# Side-chain swaps in a minibinder against a GAF domain protein

The target was a GAF domain-containing protein from unclassified Acidobacteriota.

Target sequence, possibly one domain of the protein: MNMTSMREEDKPWKTNLAQKSAQRREQVLHEVEEVIKKASSFEEALRQAVELLKKRFARYSAVTAYVADGEDLTVHISLERPVGPDRVWTGGGPLAAAAQGVNPTVVSDLTAAPAWAGLGLSTGSAMVAPVRTEAGLWAILEVWSDFRDAFTHLDVRLLSRVAQALAKKTPAA

Starting binder: MSQDEIDGFIEYVVQEIPRADRAAKAGDPGALAAAEALYQATKDFYEAHKGDMLPSDQRMTEQMLEFLERLIAKLRAQ

A model of the two together, with the target as the first chain:
Amino acid sequence: MNMTSMREEDKPWKTNLAQKSAQRREQVLHEVEEVIKKASSFEEALRQAVELLKKRFARYSAVTAYVADGEDLTVHISLERPVGPDRVWTGGGPLAAAAQGVNPTVVSDLTAAPAWAGLGLSTGSAMVAPVRTEAGLWAILEVWSDFRDAFTHLDVRLLSRVAQALAKKTPAA
Amino acid sequence: MSQDEIDGFIEYVVQEIPRADRAAKAGDPGALAAAEALYQATKDFYEAHKGDMLPSDQRMTEQMLEFLERLIAKLRAQ
């Protein structure tokens, strides 16, 4: 079949998949907020949020949540992630900025960020966001894509807003 | 073309790439034709609209075209 002769209205991306990017991310945020609200614990909320984000975006090739444990982060749930350490120090290395601050971090090209190879992420792109309250760091959300430049400002904003919703589910909230 | 339509197209192709890859690995007799069709639709869209894309969208689309080129080459060599 010659796809170049397809009429504009017959192209698959023009049907139910041709949603506005901002609208789609807002819809997913509302879905995530609902599962967080209904979760029985902070740990279950992390699992539900990770599962839903992974399900809703094909470019989110892996989604992982680390929980804080003293000066370390331990993997709580990880979906389809390249093999990496189960425990990561917060005082240095690629997750330190997110662990010590409030802002998300984006790496548009992991081949240009060799420190991330120690976490098993050597190609593609990544974004991370801290789940933080006044009591401190509770978790870090990590999204990896096997494509470089996979995350726009809308994706980073979505991840940040999910992290904010999770912070409201912590025991300190 | 609006950014939302560009985003929708990219999301479509990103979703279809793993399907094409799985079909190739499974030996699906339609895998080559499907990969070629996806490649051509992606290339046509890119050539028609790349002037309206953000540089990051352009780079992501080029990566998708490169992946599909390699997949097609593998399928033709079988």

All structures and binding effects described here were predicted by computation, and none was measured in an experiment.

## Helix 1 and the neighboring helices

The first mutant, V14I, was predicted to bind more weakly than the starting design, which served as the reference. Val14, in binder helix 1, had rested against target Ala58 and Arg59. Isoleucine adds only a methylene group, which may have been too much for this spot, but the mutant could not be placed reliably on the target.

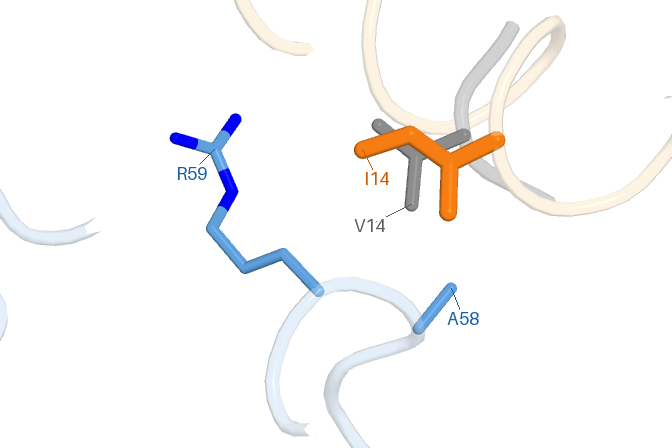
V14I is shown beside target Ala58 and Arg59, with the old side chain in gray, the new one in orange and target residues in blue. Here and below, any dashes link polar atoms that lie close in one sampled model; the description keeps to bonds found in a majority of the models.

For I10N/Q40H, the predicted effect was negative. Binder Ile10 in helix 1 had only grazed target Arg59, and Gln40 in helix 2 had only grazed target Thr4. No dependable pose emerged, and such marginal contacts did not explain the result.

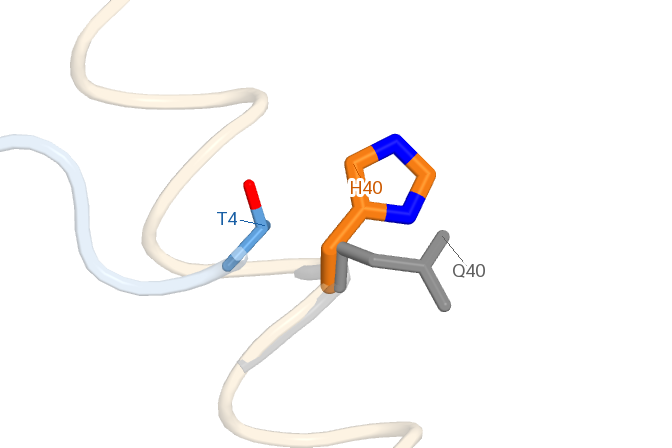
The Q40H swap is shown with target Thr4.

V14D/M60Y gave a large predicted loss. Binder Val14 had lain against target Ala58 and Arg59, and Met60 in helix 3 against target Phe147 and Ala150. The mutant's placement was uncertain. A charge at a nonpolar contact or a rigid ring in place of a flexible chain could each have been costly.

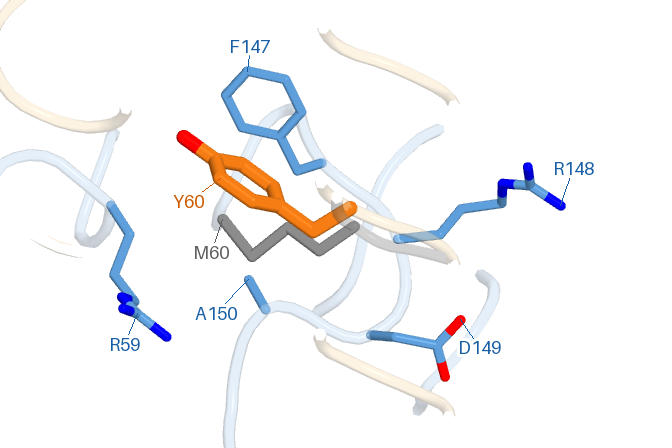
M60Y, overlaid on the reference pose, is shown with target Arg59, Phe147, Arg148, Asp149 and Ala150.

E5D/E11A was predicted to weaken binding greatly. In helix 1, Glu5 had formed a salt bridge with target Lys14, and Glu11 had paired with target Arg24 and Arg59. Aspartate keeps the charge but shortens its reach, while alanine removes it altogether. Disrupted charge pairing was a plausible cause, although the mutant had no trustworthy pose in which to check it.

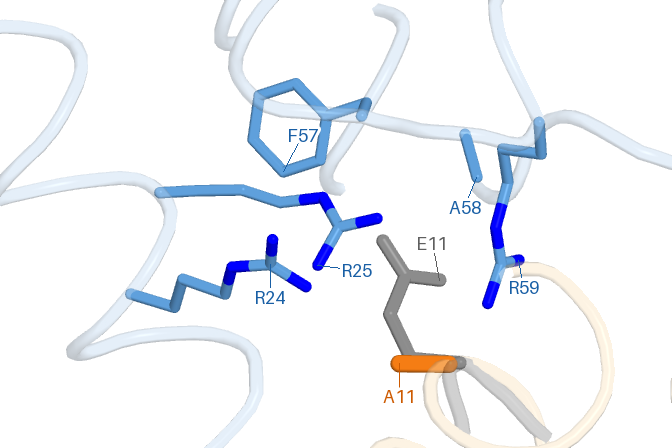
E11A, superimposed on the reference pose, is shown with target Arg24, Arg25, Phe57, Ala58 and Arg59.

## Helix 3 and the target loop around Asp149

The D4H/S56E mutant was predicted to bind much more weakly. Binder Asp4 had leaned on target Lys20, and Ser56 in helix 3 had brushed target Asp149. The swaps removed a negative charge near a lysine and added one near an aspartate. Either could have been unfavorable, but the modelled complex was too uncertain to tell.

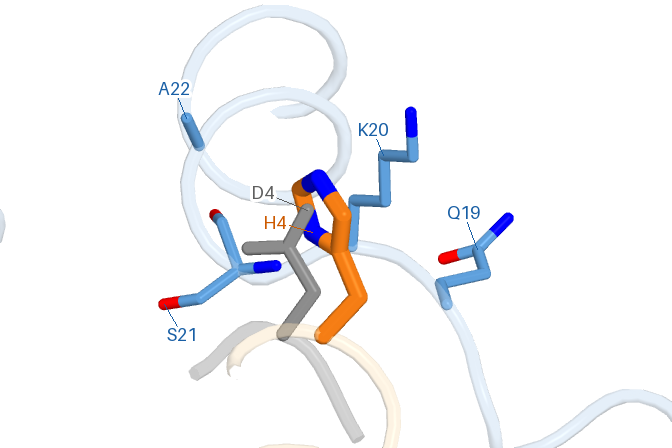
D4H, laid onto the reference pose, is shown with target Gln19, Lys20, Ser21 and Ala22.

S56Q/R59S produced a large predicted gain. The longer, neutral Gln56 settled against target Asp149, which serine had hardly reached. Binder Arg59 gave up its salt bridge to that aspartate, but the new Ser59 sat against it and formed a hydrogen bond.

The binder also shifted: its Asp7 gained salt bridges to target Arg25 and Arg59, and its Glu11 met target Phe57. Neutral polar groups at Asp149 may have allowed a better fit along helix 1, though neither swap could be credited alone. This mutant became the reference.

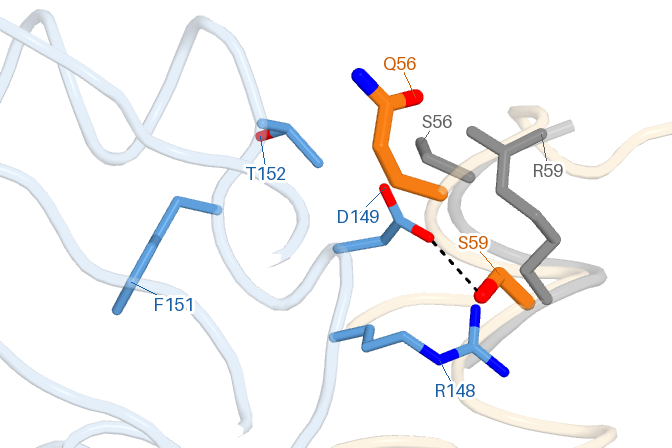
R59S and S56Q are shown with target Arg148, Asp149, Phe151 and Thr152.

## Helix 1 along target Trp13, Arg24 and Ala58

I10S/Q15S was predicted to weaken binding. Binder position 10 stayed at the fringe of target Arg59, while Ser15 only skimmed target Ala58, where glutamine had made fuller contact. The pose moved, costing binder Asp7 its salt bridges and Glu11 its hydrogen bond to the target Arg59 backbone. The smaller side chains may have given helix 1 less support.

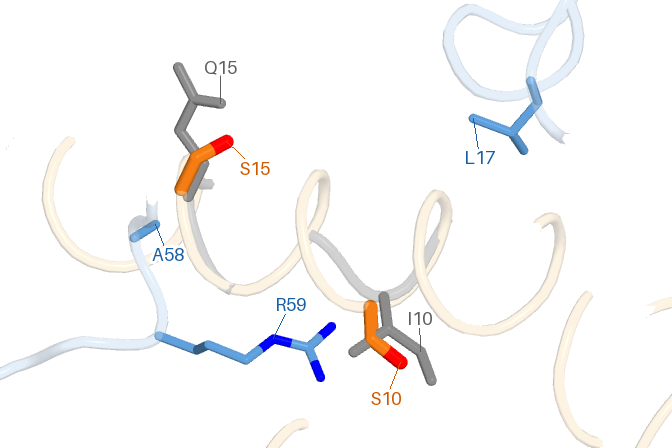
Q15S and I10S are shown with target Leu17, Ala58 and Arg59.

With Y12W/Q56Y, the predicted effect was strongly negative. Binder Trp12 kept tyrosine's contacts with target Pro12 and Trp13 and also reached target Met3, as did binder Ala41. Tyr56 retained target Asp149 and added Thr152. However, binder Glu11 lost its contacts with target Phe57 and Ala58, including a hydrogen bond to the Ala58 backbone. The larger rings may have gained peripheral contact at the expense of a more useful central one.

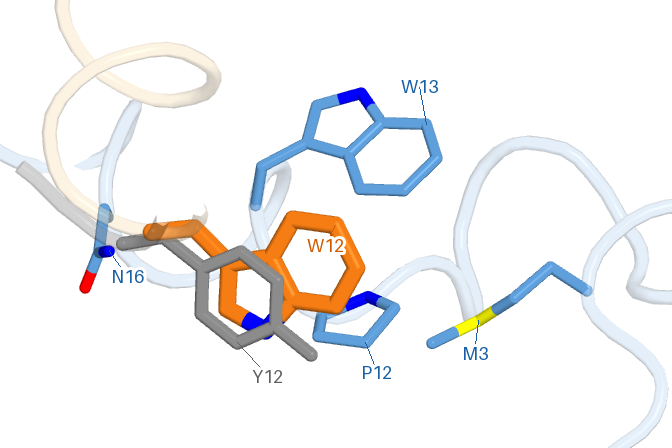
Y12W is shown with target Met3, Pro12, Trp13 and Asn16.

Y12E/Q15V led to a large predicted loss. Binder Glu12 gave up tyrosine's packing against target Pro12 and Trp13 without finding a stable partner, and the shorter Val15 scarcely reached target Ala58. Binder Asp4 also lost target Lys20 and Ser21, and Leu54 lost target Thr152. The likely problem was that contacts vanished with nothing to replace them.

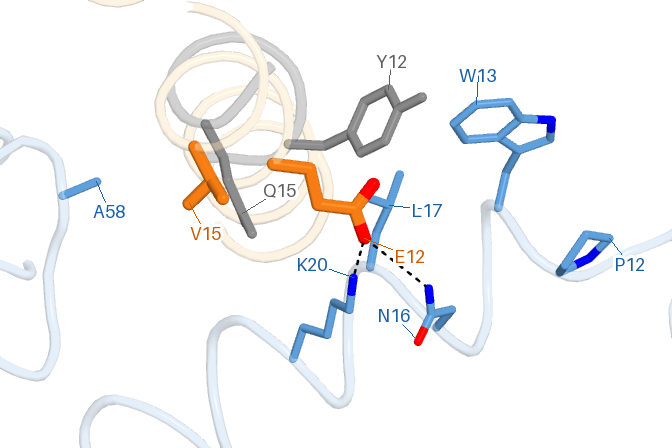
Y12E and Q15V are shown with target Pro12, Trp13, Asn16, Leu17, Lys20 and Ala58.

The G8D/Y12D mutant was predicted to bind more tightly. Binder Gly8 had been in faint contact with target Trp13 and Leu17, and Tyr12 had lain against target Pro12 and Trp13. In a shifted pose, both new aspartates, a helical turn apart, formed salt bridges with target Arg24. Unlike Glu12 earlier, the acid at position 12 had a partner, which may have compensated for the missing ring. Whether this depended on its shorter length, on Asp8 or on keeping Gln15 was unresolved.

Binder Met60 gained contact with target Asp149, while binder Asp4 left target Lys20 and Ser21, and Glu11 lost its bond to the target Arg59 backbone. Binder Asp7 now lay against target Leu154 and close to the like charge of Asp155. Both swaps were carried into the reference.

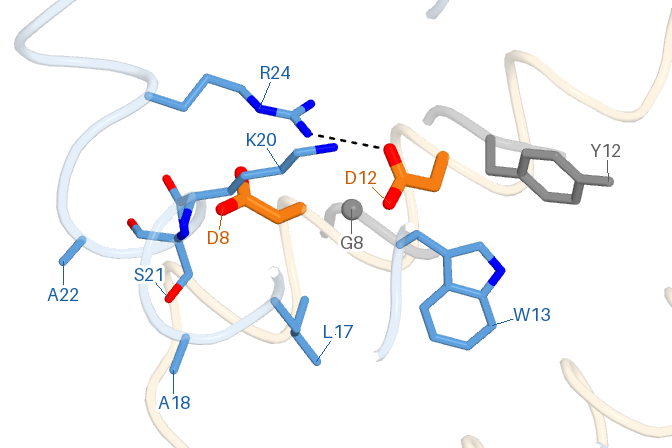
G8D and Y12D are shown with target Trp13, Leu17, Ala18, Lys20, Ser21, Ala22 and Arg24.

D7S was predicted to strengthen binding. Binder Asp7 had formed salt bridges with target Arg25 and Arg59 and touched Leu154, but had also sat near target Asp155. Serine gave up the bridges and the leucine contact, hydrogen-bonded to Arg25 and preserved a backbone hydrogen bond with Arg59. Binder Asp8 picked up a salt bridge to Arg25. Removing the repulsion while a neighbor took over the charge pairing probably accounted for the gain, and Ser7 joined the reference.

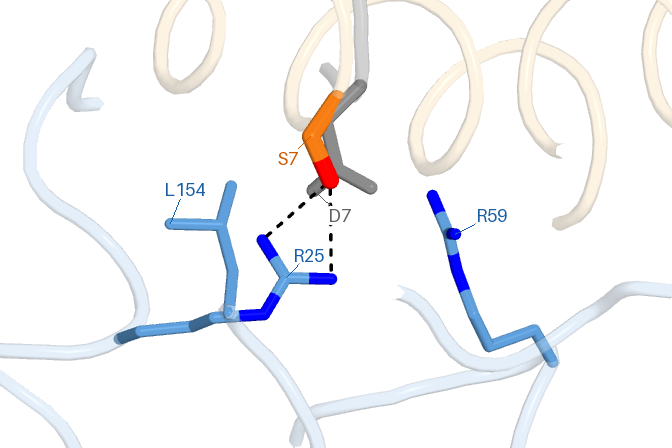
D7S is shown with target Arg25, Arg59 and Leu154.

## Nonpolar contacts near target Phe147 and Trp13

For M60V, the predicted effect was negative. Binder Met60 had stretched across target Arg59, Phe147, Asp149 and Ala150, whereas valine reached only Phe147. A new salt bridge between binder Asp57 and target Arg59 was evidently not enough to compensate. The site appeared to suit a long, flexible side chain, consistent with the earlier predicted loss involving Tyr60.

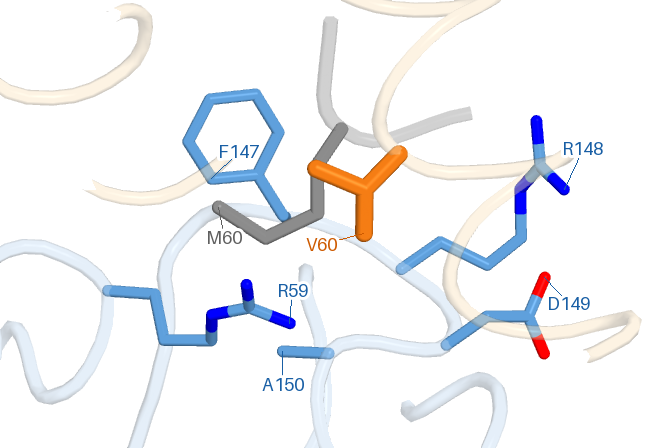
M60V is shown with target Arg59, Phe147, Arg148, Asp149 and Ala150.

F45Y left predicted binding essentially unchanged. Binder Phe45 in helix 2 had touched target Trp13 in the starting design, but had no persistent target contact in the current reference, and neither did tyrosine. The added hydroxyl seemed to matter little, although binder Ala41 lost contact with Trp13. The reference kept phenylalanine.

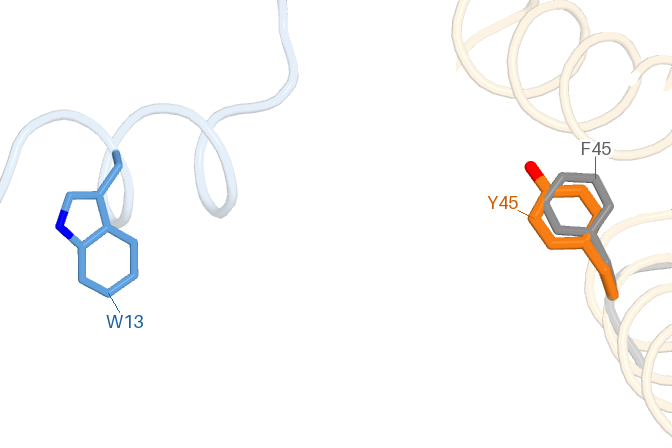
F45Y is shown with target Trp13.

The combination V14I/M60V was predicted to bind more weakly. Binder Ile14 touched the same target residues as valine, namely Ala58, Arg59 and Phe147, while Val60 held Phe147 and Ala150 but lost Arg59 and Asp149. Binder Gln56 gained target Phe151, and Asp57 again paired with target Arg59.

Along helix 1, Ser7 lost its backbone bond with target Arg59, Asp8 its bridge to Arg25, and Glu11 its packing against Arg24. Each swap had already given a predicted loss alone, and pairing a larger side chain with a smaller one brought no rescue.

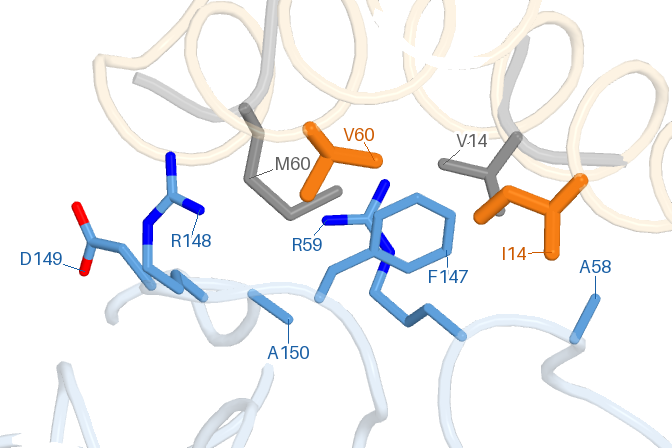
M60V and V14I are shown with target Ala58, Arg59, Phe147, Arg148, Asp149 and Ala150.

F9W/L54R was predicted to weaken binding sharply. Binder Phe9 had nestled against target Trp13 and Leu17, whereas tryptophan instead hydrogen-bonded to the Trp13 backbone. Leu54, in the binder loop before helix 3, had covered target Thr152 and His153, but arginine found no lasting contact.

The pose shifted, bringing binder Glu11 to target Arg25 and binder Pro18 to target Ala58, while breaking the Ser7 hydrogen bonds and the Asp8 bridge to Arg25. Losing nonpolar packing at separate sites probably unsettled the interface, though the swaps' shares could not be separated.

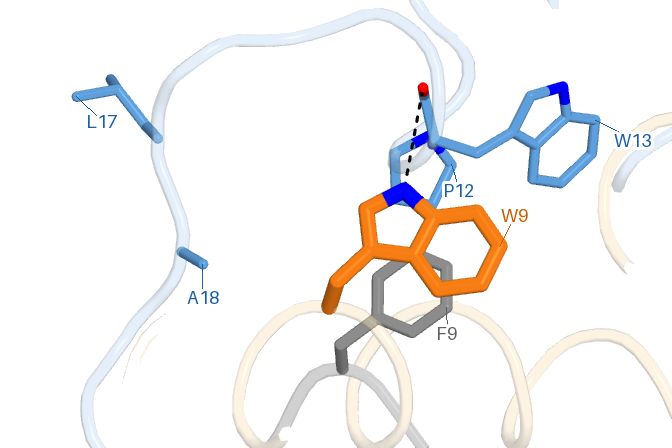
F9W is shown with target Pro12, Trp13, Leu17 and Ala18.

## What the target wants from a binder

The best design was D7S/G8D/Y12D/S56Q/R59S. It had a confidently modelled interface and was predicted to bind much more tightly than the starting design.

Final binder: MSQDEISDFIEDVVQEIPRADRAAKAGDPGALAAAEALYQATKDFYEAHKGDMLPQDQSMTEQMLEFLERLIAKLRAQ

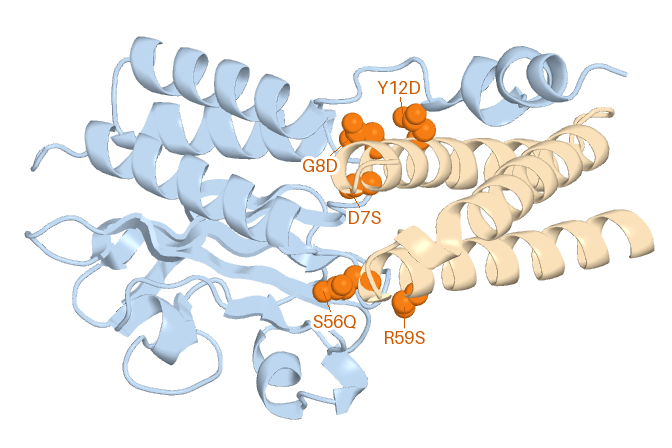
The whole final complex is shown with the target in pale blue, the binder in pale orange and the side chains that differ from the start as orange spheres.

The predictions favored acidic side chains on helix 1 facing the target's arginines: Asp8 at Arg24 and Arg25, Asp12 at Arg24, and Glu11 at Arg59, where it also contacted Phe57 and Ala58. Once Asp8 and Asp12 were present, binder position 7 did better with a small, neutral hydrogen-bonding group than with an acid near target Asp155. On helix 3, neutral polar Gln56 and Ser59 were favored as a pair against target Asp149.

The preferred nonpolar contacts were a compact Val14 against target Ala58, Arg59 and Phe147, and a long, flexible Met60 across Phe147 and Ala150. Binder Phe9 at target Trp13 and Leu17, Leu54 at Thr152 and His153, and Gln15 at Ala58 also appeared worth keeping, though they were changed only in double mutants. Binder Gln63 and Met64 added contact with target Phe147 but were never varied.

The predictions argued against enlarging Val14 or shortening Met60 and, less directly, against bulkier rings, acids beside target aspartates, and trading packed side chains for charges without a partner.